# Side-chain chemistry at an antibody interface with toxin CcdB

This site on toxin CcdB asks a binder to handle mixed chemistry: acidic and basic side chains lie among hydrophobic ones, on a surface built mostly from loops and strands. Covering it strips water from polar groups, which then need new partners.

The target sequence is: MARFDLYDNPDDGTRRLAPYLLDVQSTHVGILPTRIVIPLRPTPDLGFSGKPSDLLPVFEINGEKHFLDTPAMSAVPLTALGRRVGSLADRRDAILAALDRIFGAY

The starting antibody Fv is: VH: QVQLVQSGAEVKKPGSSVKVSCKASGGTLSNSPVSWVRQAPGQGLEYLGYINVDWNAANYNEKFKGRVTITADKSTSTAYMELSSLRSEDTAVYYCAREEIGDDGDDYALDVWGQGTMVTVSS VL: DVVMTQSPLSLPVTLGQPASISCRSSQSSRNNYIDSTLNWFQQRPGQSPRRLIYKDSNRASGVPDRFSGSGSGTDFTLKISRVEAEDVGVYYCMQAIGSTFTFGQGTKLEIK

Modelled complex:
């Protein structure tokens, strides 16, 4: 389990709107019962033009474009994470920029 | 040393359903998906789907979607596969399989297999 | 959908000689973020499948070192450096892309 690991969303009720969950929790934090995740949503669900791309970066995952819905981050119990299916570690700079936008980094 | 023990052989008529069980012994089903694979006589392996036991949420091979139902009972460490509207071409050995617990982030390689359950569909 | 094609489908081999089985994955699109691994399984007559190779080239526990896996992208190979009588059976490749598993057709290895 590493920062920027990509998980299938196991919840049938939300899977269509958020196929993947992105782990954004720092590896330097000790073992906790939860992980901080951000949903990745298909780009048609973005619902508008002109949203800042640095807050809602777009990634092509499994042939389809998804946006990182950074404001919708949440804590998920470790036992409730779906299957790990990959990683966005190669895009860490875009993800960190989105976190900086939402938390007001200088 | 996890072992997967499956239910016994079944003979079914066309149009009926079958439910095969897969029980873990010497370990748990938690934290690792349980997959189902079948093999018709003289044929190759065919993936049916898997279940995440902790969410009780299954994912299916599109070919079988609508006829296969995969479930689990976390309290008994048992996974189930039910196939409905049986046809003669569903005659096969059905296997459950999973990744061993505690690996280093292994990639779902199906390293532990059950003994197989023969399902025969005949009129 | 991914299609895995094995070659040959039947492989008669003389005891002590090398054997080679190839597996090719169909490609639909590049996917830089989803894990893709190639696995090899052995099925001896009357037995459940047994994992030989995982993550392209790693031997599973208890697998003899005469078995080796190689390849990348769409083309993969299982090699047996010296075939022994116990190696008789059917060999399957399987590609795992995320949560989706696809088996090849199988290669039946026989002793001449």
């Amino acid at each position: 389990m590493a920062r920027f690991d990509l998980y299938d969303n196991p919840d049938d009720g939300t899977r269509r709107l958020a196929p993947y969950l992105l782990d954004v929790q720092s590896t330097h934090v000790g073992i906790l019962p939860t992980r901080i995740v951000i949903p990745l949503r298909p780009t048609p669900d973005l619902g508008f033009s002109g949203k800042p791309s640095d807050l809602l970066p777009v990634f092509e995952i499994n042939g389809e474009k998804h946006f990182l819905d950074t404001p919708a981050m949440s804590a998920v119990p470790l036992t409730a994470l779906g299957r790990r299916v990959g990683s966005l570690a190669d895009r860490r700079d875009a993800i960190l920029a989105a976190l900086d936008r939402i938390f007001g980094a200088y | 040393q996890v072992q997967l023990v499956q239910s016994g052989a079944e003979v079914k008529k066309p149009g009926s359903s079958v439910k095969v069980s897969c029980k873990a012994s010497g370990g748990t089903l938690s934290n690792s998906p349980v997959s189902w694979v079948r093999q018709a006589p003289g044929q190759g392996l065919e993936y049916l789907g898997y279940i995440n036991v902790d969410w009780n949420a299954a994912n299916y091979n599109e070919k079988f979607k609508g006829r296969v139902t995969i479930t689990a009972d976390k309290s008994t460490s048992t996974a189930y596969m039910e196939l409905s509207s049986l046809r003669s071409e569903d005659t096969a050995v059905y296997y459950c399989a999973r990744e061993e617990i505690g690996d280093d982030g292994d990639d779902y390689a199906l390293d532990v297999w059950g003994q197989g359950t023969m399902v025969t569909v005949s009129s | 959908d991914v299609v895995m094609t094995q070659s040959p489908l039947s492989l008669p081999v003389t005891l002590g000689q090398p054997a080679s089985i190839s597996c090719r994955s169909s490609q639909s699109s590049r996917n830089n973020y989803i894990d893709s691994t190639l696995n090899w399984f052995q099925q001896r007559p009357g037995q459940s499948p047994r994992r030989l190779i995982y993550k392209d080239s790693n031997r599973a526990s208890g697998v003899p070192d005469r078995f080796s896996g190689s390849g990348s992208g769409t083309d993969f190979t299982l090699k047996i450096s010296r075939v022994e009588a116990e190696d008789v059976g059917v060999y399957y490749c399987m590609q795992a892309i995320g949560s989706t598993f696809t088996f090849g057709q199988g290669t039946k290895l026989e002793i001449k």

Every statement about binding is a prediction from a modeled interface, with structures and outcomes alike computed rather than measured. HC and LC mark the binder's heavy and light chains, each numbered sequentially rather than by an antibody scheme. Each design is made from the best one so far, called the template.

At the start, LC Tyr33, Ile34 and Asp35 in CDR-L1 lie against the target strands around Ile61 and Val85. HC Trp55 rests on target Pro10 and Ala80, while HC Tyr108 and LC Phe101 meet target Arg83.

## 1. HC Asn56Gly and LC Gln27Asn

Neither HC Asn56 in CDR-H2 nor LC Gln27 in CDR-L1 holds a lasting contact with the target. According to the model, replacing them with glycine and asparagine probably improves binding.

The new residues also lack stable contacts, so direct interactions do not explain the gain. This design becomes the template.

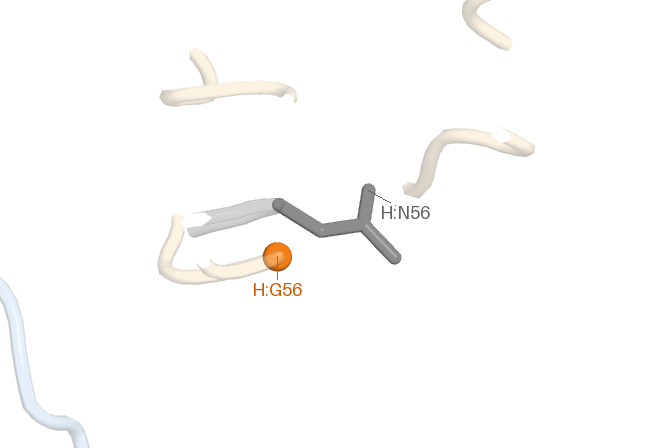
HC Asn56Gly is shown with the old side chain gray and the new residue orange; target residues, blue in the close-ups, are too distant to appear here. Only one of the repeated predictions is pictured each time, with dashes for its possible hydrogen bonds; only those that persist from model to model count as bonds in the text.

## 2. HC Asp104Tyr and LC Gly98Arg

HC Asp104 in CDR-H3 has no regular target partner, and LC Gly98 in CDR-L3 grazes target Arg83 and Val85. Introducing tyrosine and arginine greatly decreases predicted affinity.

The model cannot place this binder reliably, and the template stands. An arginine could crowd the glycine's position and repel target Arg83, although the HC change may also contribute.

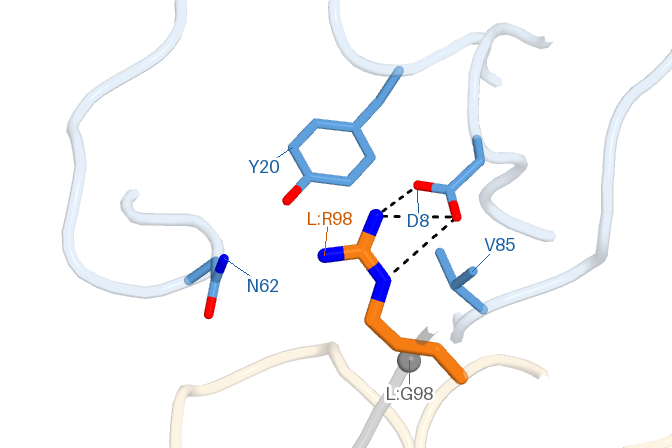
LC Gly98Arg is shown with target Asp8, Tyr20, Asn62 and Val85.

## 3. HC Asn31Tyr, HC Glu99Gln and LC Ser99Asp

HC Asn31 brushes target Thr79, HC Glu99 in CDR-H3 forms a salt bridge with target Arg83, and LC Ser99 hydrogen-bonds to target Asp8. Following these changes, the binder is predicted to bind far more weakly.

No dependable complex emerges, and the changes are dropped. Charge is a plausible cause, since glutamine cannot form the salt bridge and aspartate would put a carboxylate beside target Asp8.

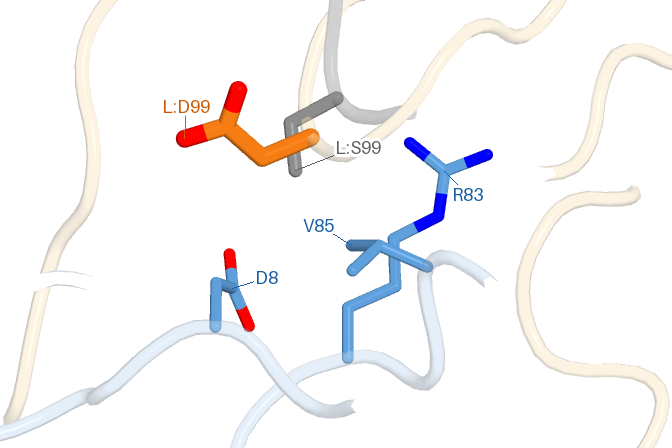
LC Ser99Asp is shown with target Asp8, Arg83 and Val85.

## 4. HC Asn52Leu, HC Glu99Asn and LC Tyr33Asn

HC Asn52 just reaches target Leu81, and HC Glu99 pairs with target Arg83. LC Tyr33 lies against target Glu60, Leu88 and Arg91, hydrogen-bonding to that arginine and, backbone to backbone, to target Ser87. In the model, these changes probably impair binding severely.

The binding geometry is uncertain, and the template is kept. The asparagines supply neither the charge nor the ring they replace, and either loss could matter.

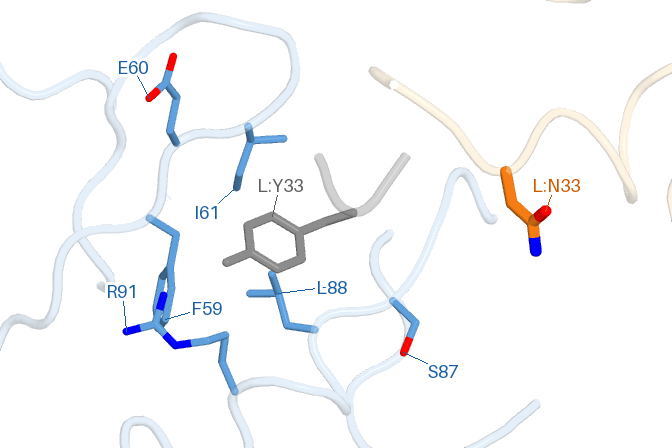
LC Tyr33Asn is overlaid on the template's pose, with target Glu60, Ser87, Leu88 and Arg91.

## 5. HC Trp55Tyr and LC Asn32Ser

HC Trp55 in CDR-H2 covers target Pro10 and Ala80 and hydrogen-bonds to the latter's backbone; LC Asn32 has no persistent contact. Introducing tyrosine and serine sharply lowers computed affinity.

The design is set aside, with no trustworthy structure to inspect. Tyrosine, though aromatic, may fail to reproduce the indole's breadth and hydrogen-bond geometry, but its effect is not separated from the serine's.

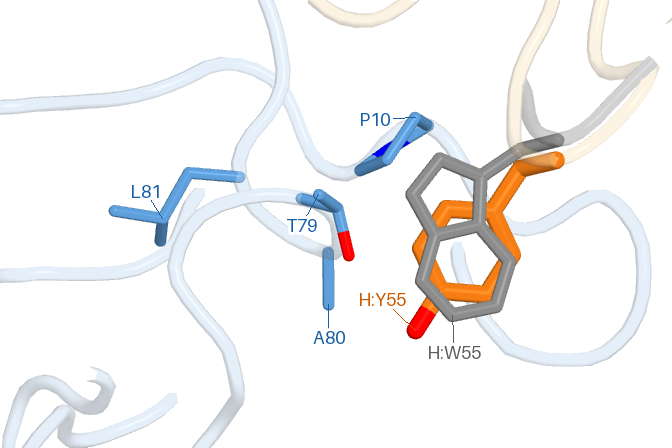
HC Trp55Tyr is shown with target Pro10, Thr79, Ala80 and Leu81.

## 6. HC Gly105Phe and LC Tyr33Lys

HC Gly105 in CDR-H3 makes no lasting contact, whereas LC Tyr33 sits among target Glu60, Leu88 and Arg91. With phenylalanine and lysine in place, the binder is expected to bind much more weakly.

Its placement is unresolved, and the template stays. Lysine might in principle pair with target Glu60, but it lacks a flat packing face and could be repelled by target Arg91. The phenylalanine may separately strain its loop.

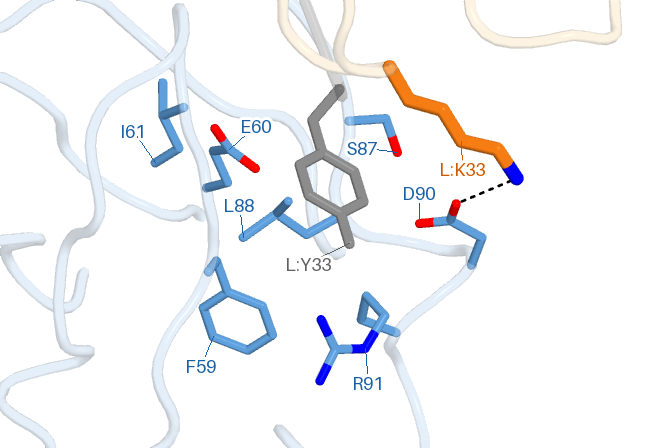
LC Tyr33Lys is shown with target Glu60, Leu88, Asp90 and Arg91.

## 7. LC Tyr33Ile and LC Ser99Arg

This design replaces the LC Tyr33 ring beside target Leu88 and Arg91, along with LC Ser99, which bonds to target Asp8. The model indicates that the pair probably impairs binding greatly.

No reliable pose results, and neither change is kept. Isoleucine is hydrophobic but may lack the tyrosine's reach and hydrogen bonding where they are needed. Arginine complements target Asp8 in charge, yet may be too large for the space.

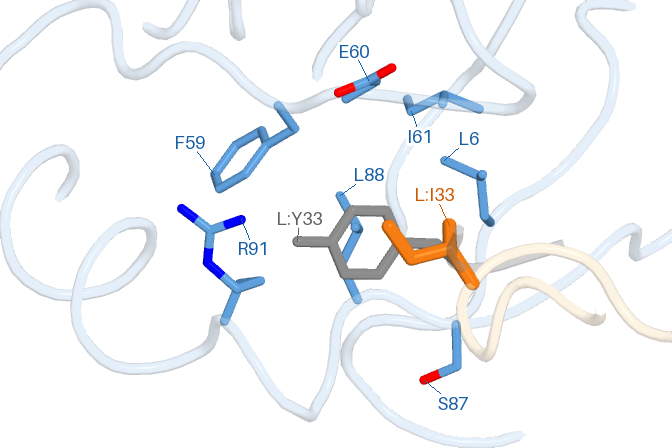
LC Tyr33Ile is shown with target Glu60, Ile61, Leu88 and Arg91.

## 8. HC Ala58Asp, HC Glu99Ser and LC Ile34Phe

The HC Ala58 backbone hydrogen-bonds to target Arg15, HC Glu99 pairs with target Arg83, and LC Ile34 leans on target Ile61. Introducing these changes decreases predicted affinity by a large margin.

The model finds no convincing arrangement, so the template remains. Loss of the salt bridge, shared with designs 3 and 4, is a likely contributor, though none of them isolates it. Phenylalanine may also overfill the isoleucine's space.

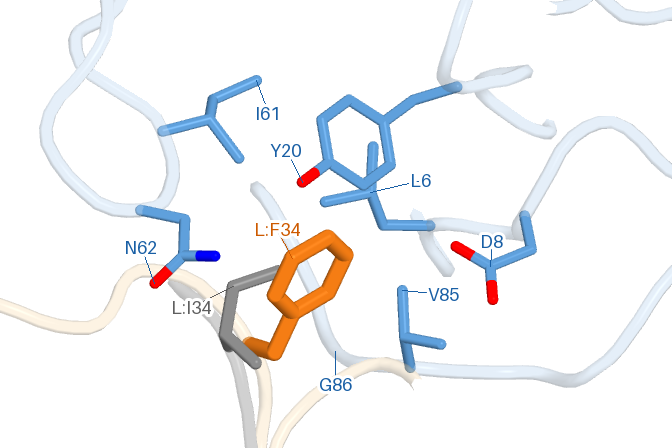
LC Ile34Phe is overlaid on the template's pose, with target Tyr20, Ile61, Asn62 and Val85.

## 9. HC Asn52Tyr and HC Ala57Gly

In CDR-H2, HC Asn52 makes only glancing contact with target Leu81, and HC Ala57 rests on target Pro10. Following the changes, the binder is predicted to bind far more strongly.

HC Tyr52 lies against target Asp8, Pro10 and Gly82, and hydrogen-bonds to target Asp8 and the Arg83 backbone. HC Gly57 forms a main-chain hydrogen bond with target Pro10. Nearby, HC Trp55 gains packing against target Asp11 and a main-chain bond with Asp12, while HC Tyr50 replaces HC Ala58 as a partner of target Arg15.

The tyrosine appears to bridge two target loops, and losing the alanine methyl may let CDR-H2 settle closer. Both changes enter the template.

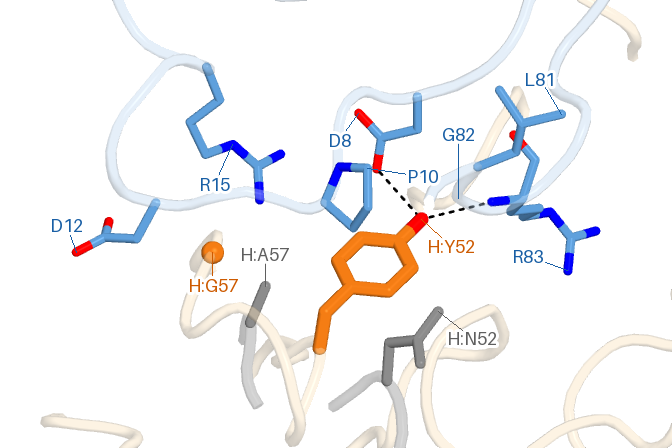
HC Asn52Tyr and Ala57Gly are shown with target Asp8, Pro10, Asp12, Arg15, Gly82 and Arg83.

## 10. HC Ser30Arg and HC Tyr52Gln

HC Ser30 in CDR-H1 has no stable contact, while HC Tyr52 spans target Asp8, Pro10, Gly82 and Arg83. As modeled, arginine and glutamine here probably impair binding severely.

HC Gln52 bonds only to the target Leu81 backbone, and HC Arg30 finds no partner. The hydrogen bonds recently gained by HC Tyr50, Trp55 and Gly57 disappear, suggesting that the ring helps seat the loop. The template is unchanged.

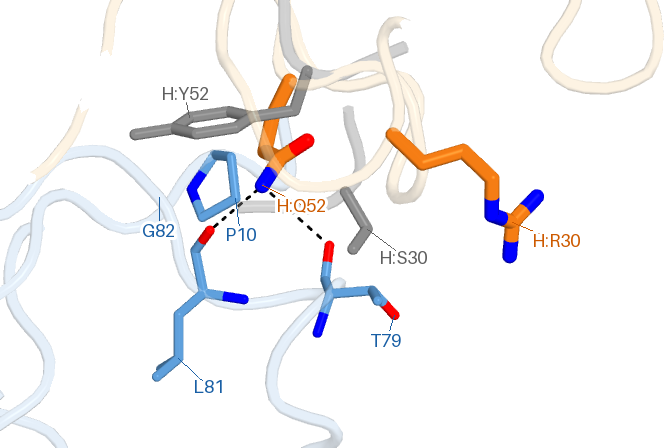
HC Tyr52Gln and Ser30Arg are shown with target Pro10, Thr79, Leu81 and Gly82, with the template overlaid on the new pose.

## 11. HC Gly57Ser and LC Asn32Ser

HC Gly57 shares a main-chain hydrogen bond with target Pro10, and LC Asn32 skims target Glu60 and Asn62. Introducing serine at both positions decreases computed affinity.

HC Ser57 still bonds to the target Pro10 backbone and now touches Asp12, while LC Ser32 loses contact. HC Tyr50 cedes target Arg15 to HC Ala58, and HC Trp55 loses its bond to target Asp12. Even a small side chain at HC position 57 may shift the loop, though the LC change could share the cost. Neither is retained.

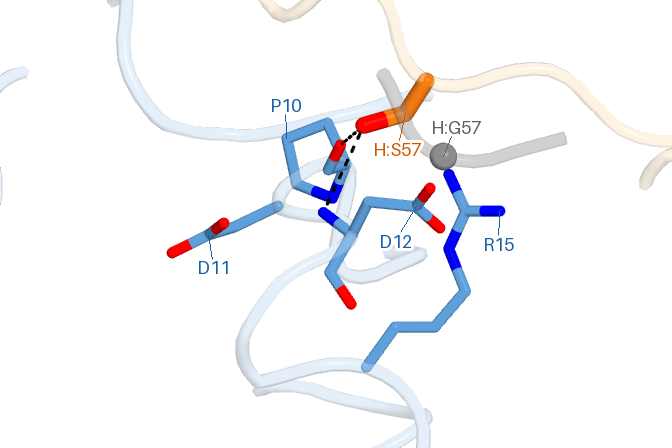
HC Gly57Ser is shown with target Pro10, Asp11, Asp12 and Arg15.

## 12. HC Tyr52Lys and LC Asn32Ser

HC Tyr52 links target Asp8 to the Arg83 backbone, and LC Asn32 lightly touches target Glu60 and Asn62. With lysine and serine substituted, the binder is expected to bind more weakly.

HC Lys52 meets target Gly82 and the Leu81 backbone but forms no salt bridge with Asp8. HC Tyr50 and Trp55 lose contacts, and LC Ser32 holds none. A flexible cation seems a poor substitute for the ring, and the template stands.

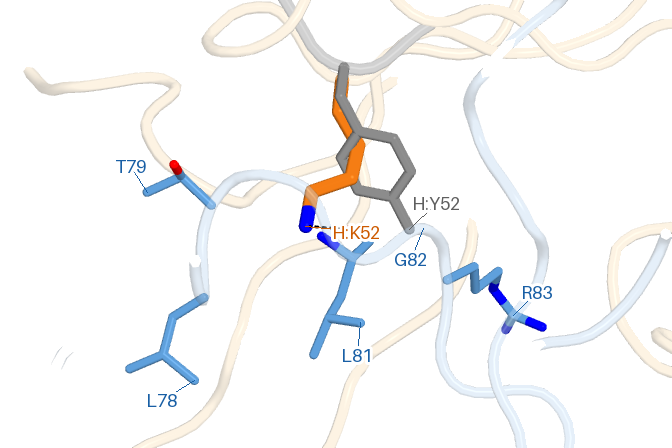
HC Tyr52Lys is shown with target Leu81, Gly82 and Arg83, with the template overlaid on the new pose.

## 13. LC Asp35Thr and LC Phe101Trp

LC Asp35 forms a salt bridge with target Arg84 and meets target Val85 through packing and a main-chain bond. LC Phe101 lies against target Arg83. The prediction is that threonine and tryptophan probably impair binding.

LC Thr35 keeps only the main-chain bond, while LC Trp101 still contacts target Arg83, making the lost salt bridge the likelier cause. HC Tyr50 and Trp55 also lose their bonds to target Arg15 and Asp12, so these can shift without any HC change. The design is dropped.

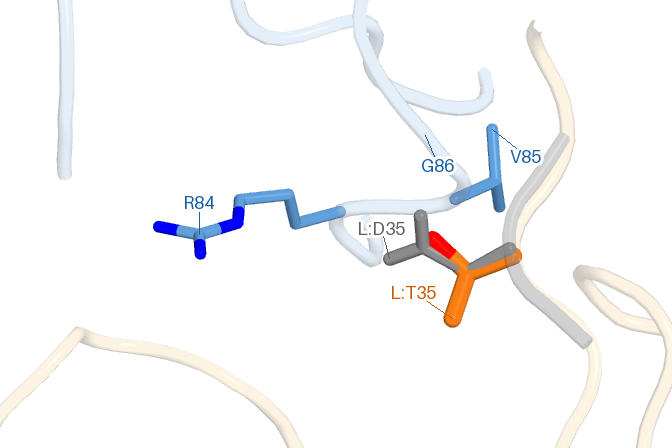
LC Asp35Thr is shown with target Arg84, Val85 and Gly86.

## 14. HC Ser30Thr and HC Tyr52Leu

HC Ser30 lacks a regular partner; HC Tyr52 covers target Pro10 and Gly82 and bonds to target Asp8 and Arg83. Introducing threonine and leucine lowers predicted affinity.

HC Leu52 preserves packing against target Pro10 and Gly82 but loses the hydrogen bonds, and HC Thr30 adds no contact. HC Asn59 picks up target Asp8, while HC Tyr50 and Trp55 lose contacts. Hydrophobic bulk apparently does only part of the tyrosine's job, and the template is kept.

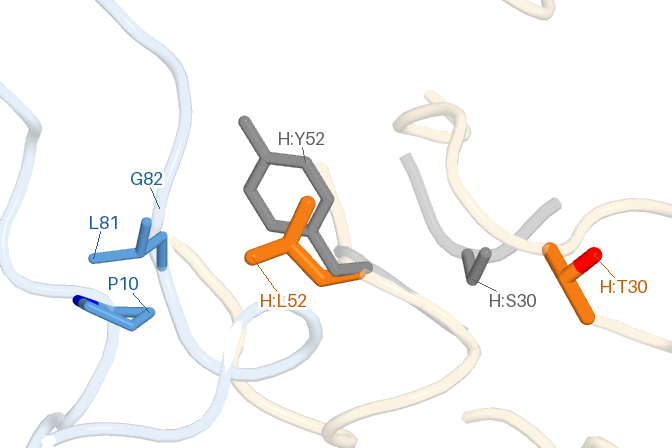
HC Tyr52Leu and Ser30Thr are shown with target Pro10, Leu81 and Gly82, with the template overlaid on the new pose.

## 15. HC Asp107Thr, LC Ala96Glu and LC Ser99Thr

HC Asp107 touches target Arg83 without a salt bridge. In CDR-L3, LC Ala96 has no lasting contact, and LC Ser99 now only grazes target Asp8, Arg83 and Val85. Following these changes, the binder is predicted to bind more strongly.

LC Glu96 lies along target Arg83 and forms a salt bridge with it, LC Thr99 presses against target Asp8, and HC Thr107 disengages. The gain may reflect a better-placed negative charge, the added methyl of LC Thr99, or both. All three changes enter the template.

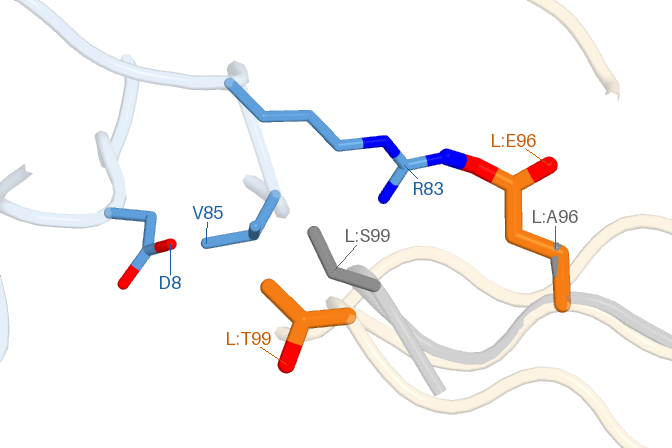
LC Ser99Thr and Ala96Glu are shown with target Asp8, Arg83 and Val85.

## 16. LC Asp35Glu and LC Thr99Ser

LC Asp35 pairs with target Arg84 and rests on Val85 and Gly86, while LC Thr99 contacts target Asp8. In the model, lengthening the acid and restoring the serine probably impairs binding.

LC Glu35 keeps the salt bridge and main-chain bond but loses packing against target Val85, and LC Ser99 only brushes target Asp8. Looser fit at either position may outweigh a new contact between HC Pro33 and target Arg83. The template stays.

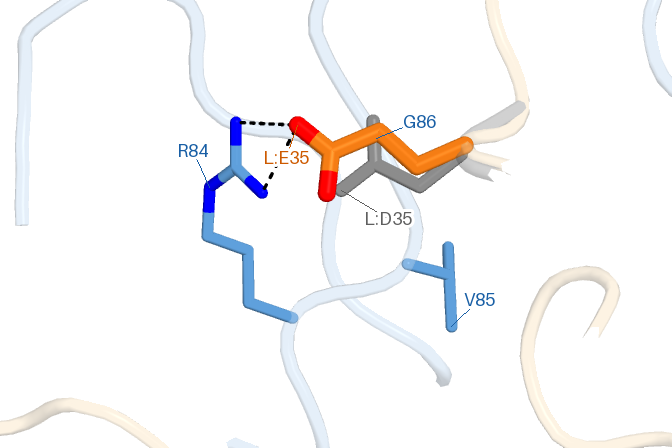
LC Asp35Glu is shown with target Arg84, Val85 and Gly86.

## What the predictions favor

Design 15 is the best overall and is predicted to bind far more strongly than the start. It carries HC Asn52Tyr, Asn56Gly, Ala57Gly and Asp107Thr, with LC Gln27Asn, Ala96Glu and Ser99Thr.

Its sequence is: VH: QVQLVQSGAEVKKPGSSVKVSCKASGGTLSNSPVSWVRQAPGQGLEYLGYIYVDWGGANYNEKFKGRVTITADKSTSTAYMELSSLRSEDTAVYYCAREEIGDDGDTYALDVWGQGTMVTVSS VL: DVVMTQSPLSLPVTLGQPASISCRSSNSSRNNYIDSTLNWFQQRPGQSPRRLIYKDSNRASGVPDRFSGSGSGTDFTLKISRVEAEDVGVYYCMQEIGTTFTFGQGTKLEIK

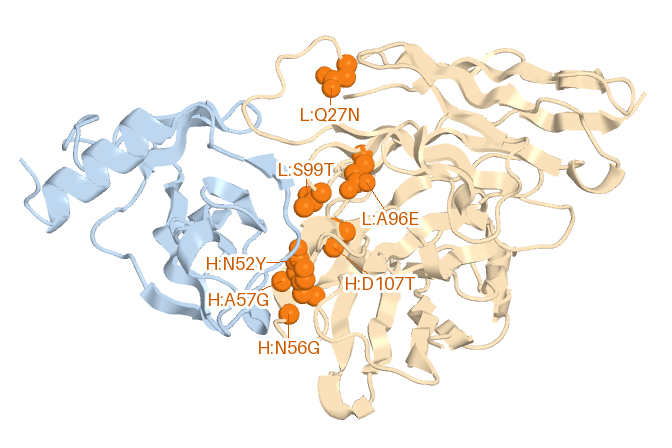
The final complex is shown with the target pale blue, the binder pale orange and side chains that differ from the start as orange spheres.

Because every design combines changes, preferences at single positions are inferences. In CDR-H2, the predictions favor aromatic residues that also hydrogen-bond: HC Tyr52 between target Asp8 and the Arg83 backbone, and HC Trp55 across target Pro10 and Ala80, with glycine at HC 57.

They also favor acids placed to reach the target's arginines. HC Glu99 and LC Glu96 pair with target Arg83, which LC Phe101 flanks, and the shorter LC Asp35 pairs with target Arg84. Along the target strands they favor LC Tyr33 and Ile34, and in CDR-L3 the compact LC Gly98 and Thr99.

The predictions disfavor designs that replace HC Tyr52, HC Trp55 or LC Tyr33, neutralize the salt-bridging acids, enlarge HC Gly57 or LC Ile34, or put charged side chains at LC 98 or 99.